Ranking nanobody variants against a bacterial DUF4352 domain-containing protein

Target sequence: MKLTSAMLADAAQVTAGKLYVLGGAFDTITARSFPVVYRSLAVVLVAEVGPSDRNRDLSLRIALFDEDGGDMGVESLGNLRVGAPASIPAGAATVVPLVGAFGNVRFPGPGGYVFVVEHEGGELARIPFRLRLAP

Starting nanobody (VHH) sequence: QLQLVESGGGLVQAGGSLRLSCTASGSVLRMGWFRQGPGKEREFVAYIGRSPIYKYYADSVKGRFTISRDNAKNTLYLQMNSLKSEDTAVYYCAAAGPGNSPALVWGKGTRVTVSS

The site on this DUF4352 domain-containing protein is made mostly of loops. It includes the target's acidic D66, E67 and D68, the nearby M72, a proline- and glycine-rich stretch from P108 to G111, and the nonpolar pair F34 and P35. Strands contribute R106, Y113 and R130, among others.

All structures and effects here come from comparing computed predictions, not from measurement. Residues are numbered sequentially along each chain, not by an antibody scheme. Each step mutates the binder's running best and is judged against it.

Step 1. Binder V28 has no steady contact with the target. Is this binder improved by V to T at position 28?

Result: It appears so; predicted binding improves, and T28 enters the running best. Threonine makes no steady contact either, so the contacts do not explain the gain.

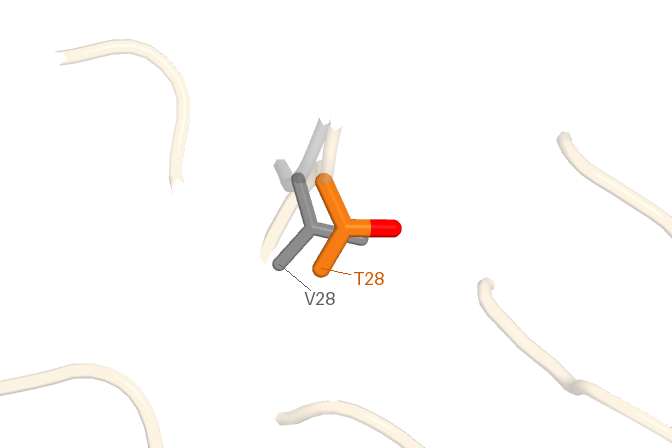
V to T at position 28, with no target residue near enough to draw; close-ups show old side chains in gray, new ones in orange and target residues in blue. Throughout, dashed lines are the polar contacts of just the one model drawn; the text follows the consensus of the predictions, so the two can differ.

Step 2. Binder Y47 lies against target P108, G109 and P110, and binder Y54 against E67 and D68. Do Y to R at position 47 and Y to N at position 54 confer improved recognition?

Result: No, predicted recognition worsens greatly, and the variant cannot be reliably placed on the target. Losing two aromatic surfaces is a plausible cause, though their shares cannot be separated.

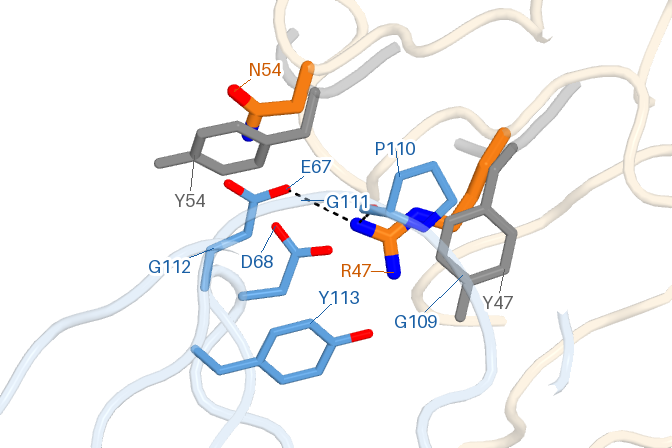
Y to R at position 47 and Y to N at position 54, with target E67, D68 and G109 to Y113.

Step 3. Binder R50 hydrogen-bonds through its backbone to target D68. Would you keep or drop R to H at position 50?

Result: Drop it; modelled binding suffers badly. H50 retains the backbone bond, so the contacts offer no explanation. Arginine's positive charge may matter near the acidic loop.

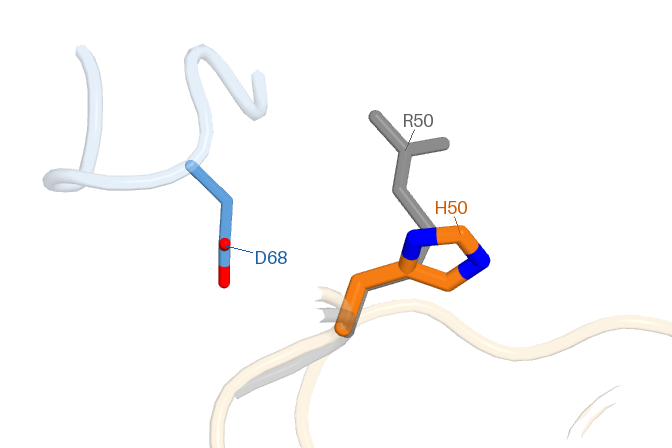
R to H at position 50, beside target D68.

Step 4. Binder R30 forms a salt bridge with target D66, binder G49 only grazes D68, and binder P102 rests on M72 and R106. With R to H at position 30, G to Y at position 49 and P to Q at position 102, is binding increased, decreased or unchanged?

Result: Increased, by prediction, and all three mutations join the running best. H30 touches target P108. Y49 lies along target D66 to D68 and hydrogen-bonds to Y113 and the P110 backbone. Q102 keeps proline's contacts and adds hydrogen bonds to the backbone of target M72 and R106. Elsewhere, binder S51, Y56 and S101 gain hydrogen bonds to target D68, R130 and D66 respectively, while binder Y54 leaves D68. Fuller packing and new hydrogen bonds probably help, but this step cannot credit any one mutation.

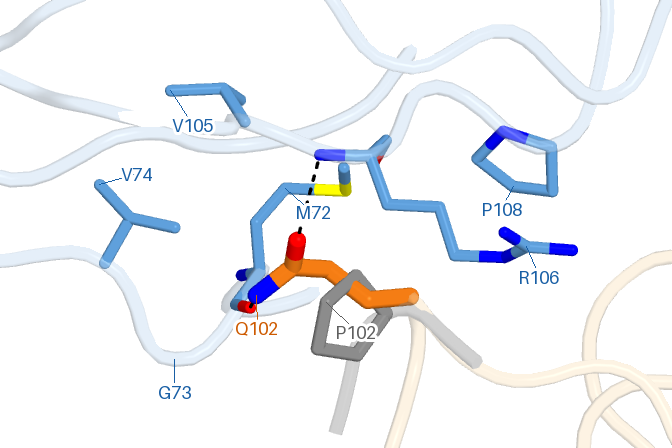
P to Q at position 102, with target M72 to V74, V105, R106 and P108.

Step 5. Binder H30 touches target P108, binder P52 has no steady partner, and binder Q102 bonds to M72 and R106. Is the binder improved by H to Y at position 30, P to G at position 52 and Q to A at position 102?

Result: It appears not; predicted binding is far worse, and no dependable complex emerges. Alanine cannot make glutamine's side-chain hydrogen bonds, but any of the three mutations could contribute.

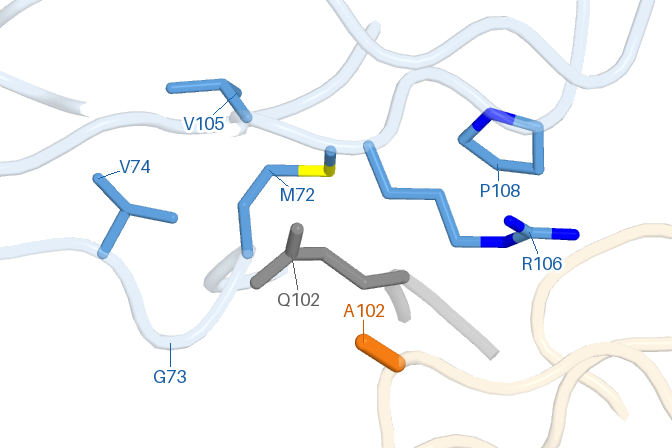
Q to A at position 102, overlaid on the earlier design's pose near target M72 and R106.

Step 6. Binder K55 has no lasting contact, binder S101 bonds to target D66 and touches M72, and binder Q102 bridges M72 and R106. Do K to T at position 55, S to N at position 101 and Q to A at position 102 improve recognition?

Result: No, computed recognition falls steeply, and the binder's placement becomes uncertain. Suspicion falls on A102, shared with the previous step, although neither step isolates it.

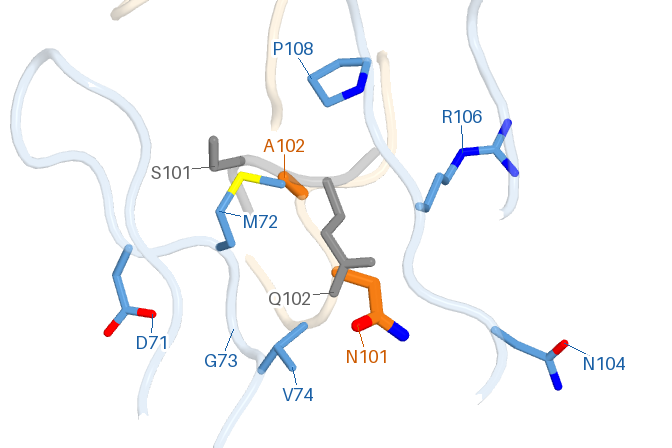
S to N at position 101 and Q to A at position 102, near target D71, M72 and R106.

Step 7. Binder Q102 hydrogen-bonds to the target backbone at M72 and R106. Would you keep or drop Q to A at position 102 on its own?

Result: Drop it; predicted binding suffers severely, with no trustworthy arrangement of the two chains. This mutation alone is enough for a large loss, probably because a methyl group cannot replace the amide that anchors the binder's loop.

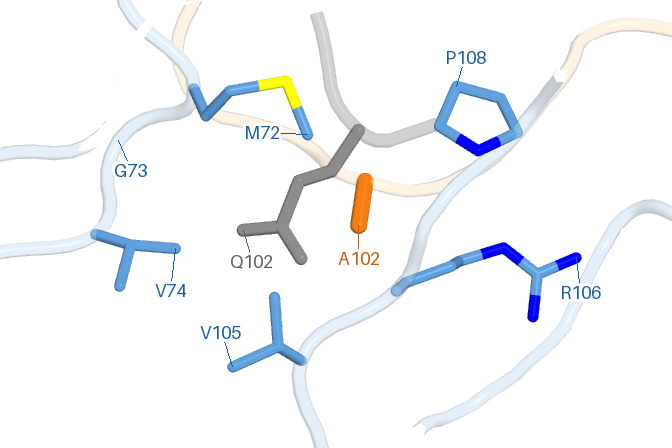
Q to A at position 102, superimposed on the earlier pose beside target M72, V105 and R106.

Step 8. Binder H30 meets target P108, and binder Q102 meets M72 and R106. Would you classify binding after H to R at position 30 and Q to A at position 102 as increased, decreased or unchanged?

Result: Decreased, and greatly so in the prediction. R30 regains its salt bridge to target D66, while A102 merely touches M72. Binder S101 shifts from target M72 to G70 and D71, and the hydrogen bonds from binder Y49 to Y113 and binder S51 to D68 disappear. The salt bridge seems unable to offset these losses.

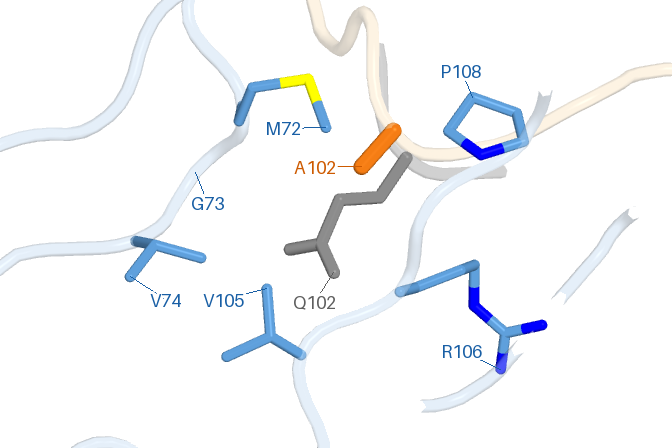
Q to A at position 102, among target M72, G73, R106 and P108.

Step 9. Binder H30 sits against target P108. Is the binder improved by H to R at position 30 alone?

Result: It appears not; modelled binding is much worse even with Q102 present. No reliable structure is available to show why. Perhaps the longer arginine crowds binder Y49, which now also lies against target D66.

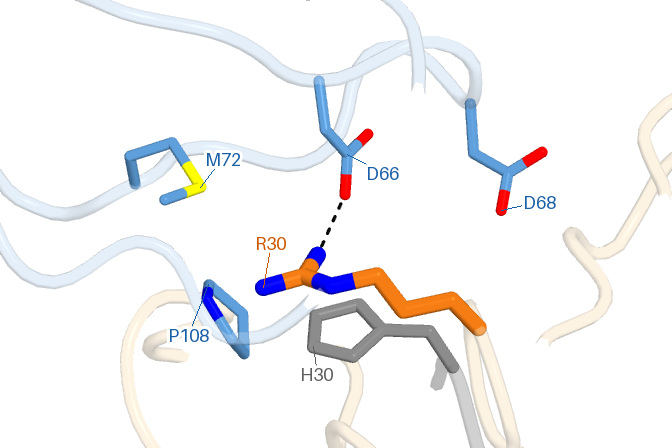
H to R at position 30, with target D66, D68, M72 and P108.

Step 10. Binder Q102 both touches and hydrogen-bonds to target M72 and R106. Does Q to I at position 102 confer improved recognition?

Result: No, predicted recognition worsens sharply, and the binder finds no convincing position. Isoleucine offers more bulk than alanine but likewise has no polar group, which suggests that nonpolar bulk cannot stand in for the hydrogen bonds.

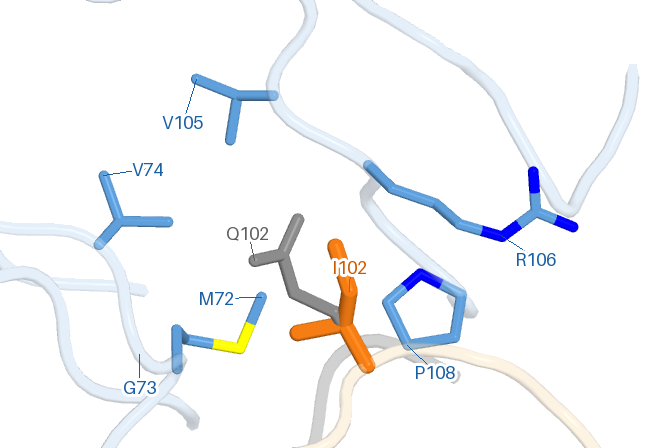
Q to I at position 102, laid over the earlier pose near target M72, V74 and R106.

Step 11. Binder Y49 lines target D66 to D68 and bonds to Y113 and the P110 backbone. Would you keep or drop Y to W at position 49?

Result: Drop it; computed binding suffers. W49 preserves the acidic-loop contacts and the P110 bond, but touches target Y113 without a hydrogen bond, and binder S51 loses a bond to D68. The larger ring may disturb this polar network.

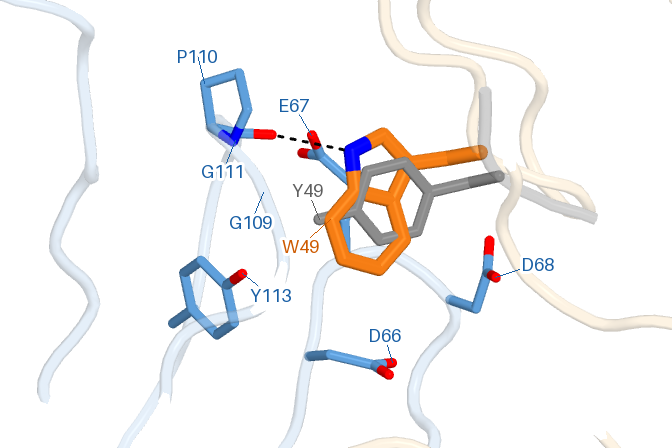
Y to W at position 49, with target D66 to D68, P110 and Y113.

Step 12. Binder Y47 covers target P108 to P110, while binder S101 bonds to D66 and touches M72. After Y to W at position 47 and S to A at position 101, is binding increased, decreased or unchanged?

Result: Increased, as modelled, and both mutations pass into the running best. W47 covers the same stretch, A101 keeps target M72 but gives up the D66 bond, and binder Y56 gains packing against E67. Tryptophan's broader ring may suit the prolines, though this step does not separate the two mutations.

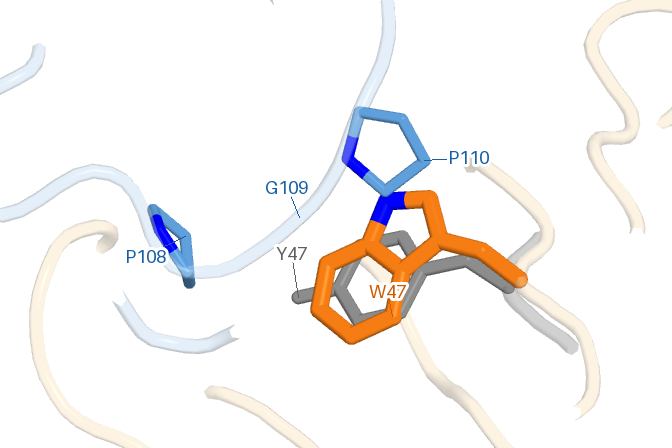
Y to W at position 47, against target P108, G109 and P110.

Step 13. Binder R50 contacts target D68 through a backbone hydrogen bond. Is the binder improved by R to Y at position 50?

Result: It appears not; predicted binding drops heavily. Y50 keeps the bond and also leans on target D68. Binder A101 gains a backbone bond with D71, while binder Y56 loses its packing against E67. As with histidine, losing positive charge beside the acidic loop is a plausible cause.

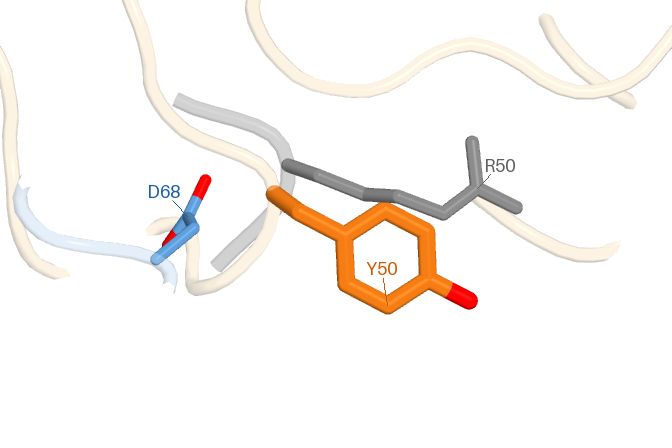
R to Y at position 50, next to target D68.

Step 14. Binder Y49 engages target D66 to D68 and P110, binder Y56 bonds to E67 and R130 and touches P110 and G111, and binder Q102 holds M72 and R106. Do Y to M at position 49, Y to W at position 56 and Q to N at position 102 improve recognition?

Result: No, recognition is expected to be far poorer, and the modelled complex is unreliable. Removing two hydroxyls and shortening an amide could break several hydrogen bonds, but blame cannot be apportioned.

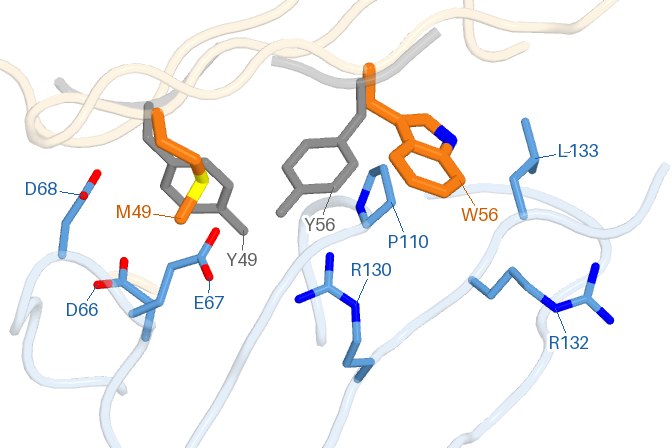
Y to M at position 49 and Y to W at position 56, near target D66 to D68, P110 and R130.

Step 15. Binder W47 rests on target P108, G109 and P110. Would you keep or drop W to Y at position 47?

Result: Drop it; predicted binding suffers, although tyrosine reaches the same residues. Because A101 stays in place, this comparison isolates the advantage of tryptophan, which probably covers the proline rings more fully.

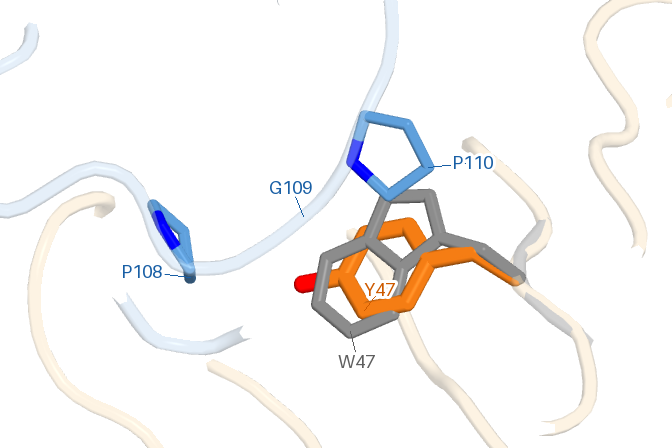
W to Y at position 47, beside target P108 to P110.

Step 16. Binder W47 covers target P108 to P110, binder Y54 touches E67, and binder Y56 engages E67, P110, G111 and R130. With W to Q at position 47, Y to N at position 54 and Y to N at position 56, is binding increased, decreased or unchanged?

Result: Decreased, by a wide predicted margin, and no credible binding geometry emerges. Smaller amides probably cannot replace the aromatic surface, though the individual effects are unknown.

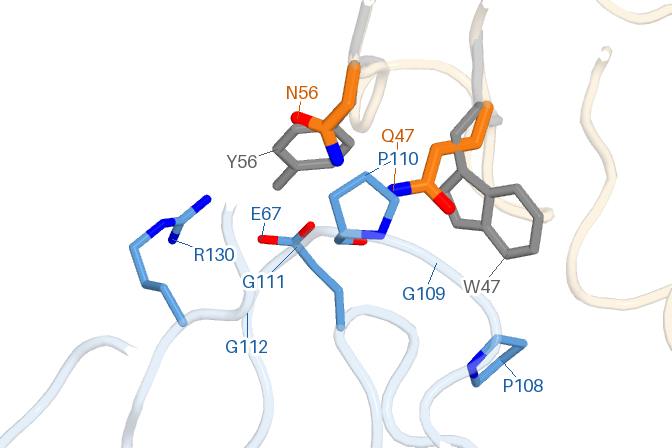
W to Q at position 47 and Y to N at position 56, overlaid on the earlier pose with target E67, P108 to G112 and R130.

The best design overall comes from step 12 and carries T28, H30, W47, Y49, A101 and Q102. Its predicted binding is far better than that of the start, and its interface is modelled with confidence.

Final sequence: QLQLVESGGGLVQAGGSLRLSCTASGSTLHMGWFRQGPGKEREFVAWIYRSPIYKYYADSVKGRFTISRDNAKNTLYLQMNSLKSEDTAVYYCAAAGPGNAQALVWGKGTRVTVSS

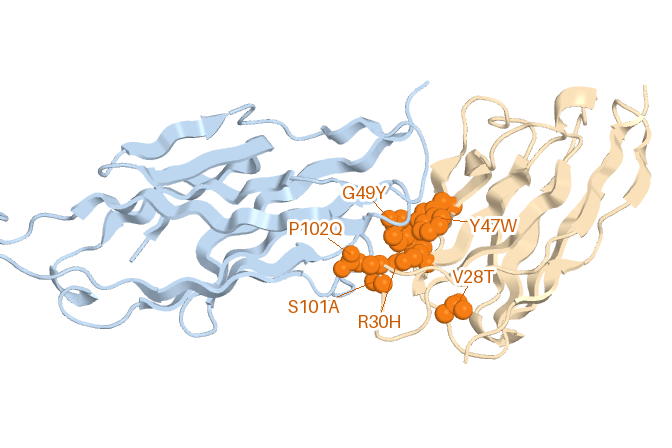
The final complex, with the target in pale blue, the binder in pale orange and side chains that differ from the start as orange spheres.

The predictions favor a binder that covers the target's P108 to G111 loop with rings. Tryptophan does better than tyrosine at binder position 47, whereas tyrosine does better than tryptophan at 49, where it links the acidic loop to the P110 backbone. Binder Y56 bonds to target E67 and R130, and binder Y54 touches E67, but both are mutated only in combinations. Binder F34, F44, L104 and W106, never varied, supply nonpolar contacts around target F34 and P35.

The predictions also favor glutamine at binder position 102, bonding to the backbone of target M72 and R106, along with arginine at 50 near D68 and histidine at 30, which in the final model touches P108 and bonds to D66. Threonine at 28 helps for no visible reason, and alanine at 101 is compatible with the best design. They argue against alanine or isoleucine at 102, histidine or tyrosine at 50, a return to arginine at 30 in this setting, and trading several interface aromatics for nonaromatic polar side chains.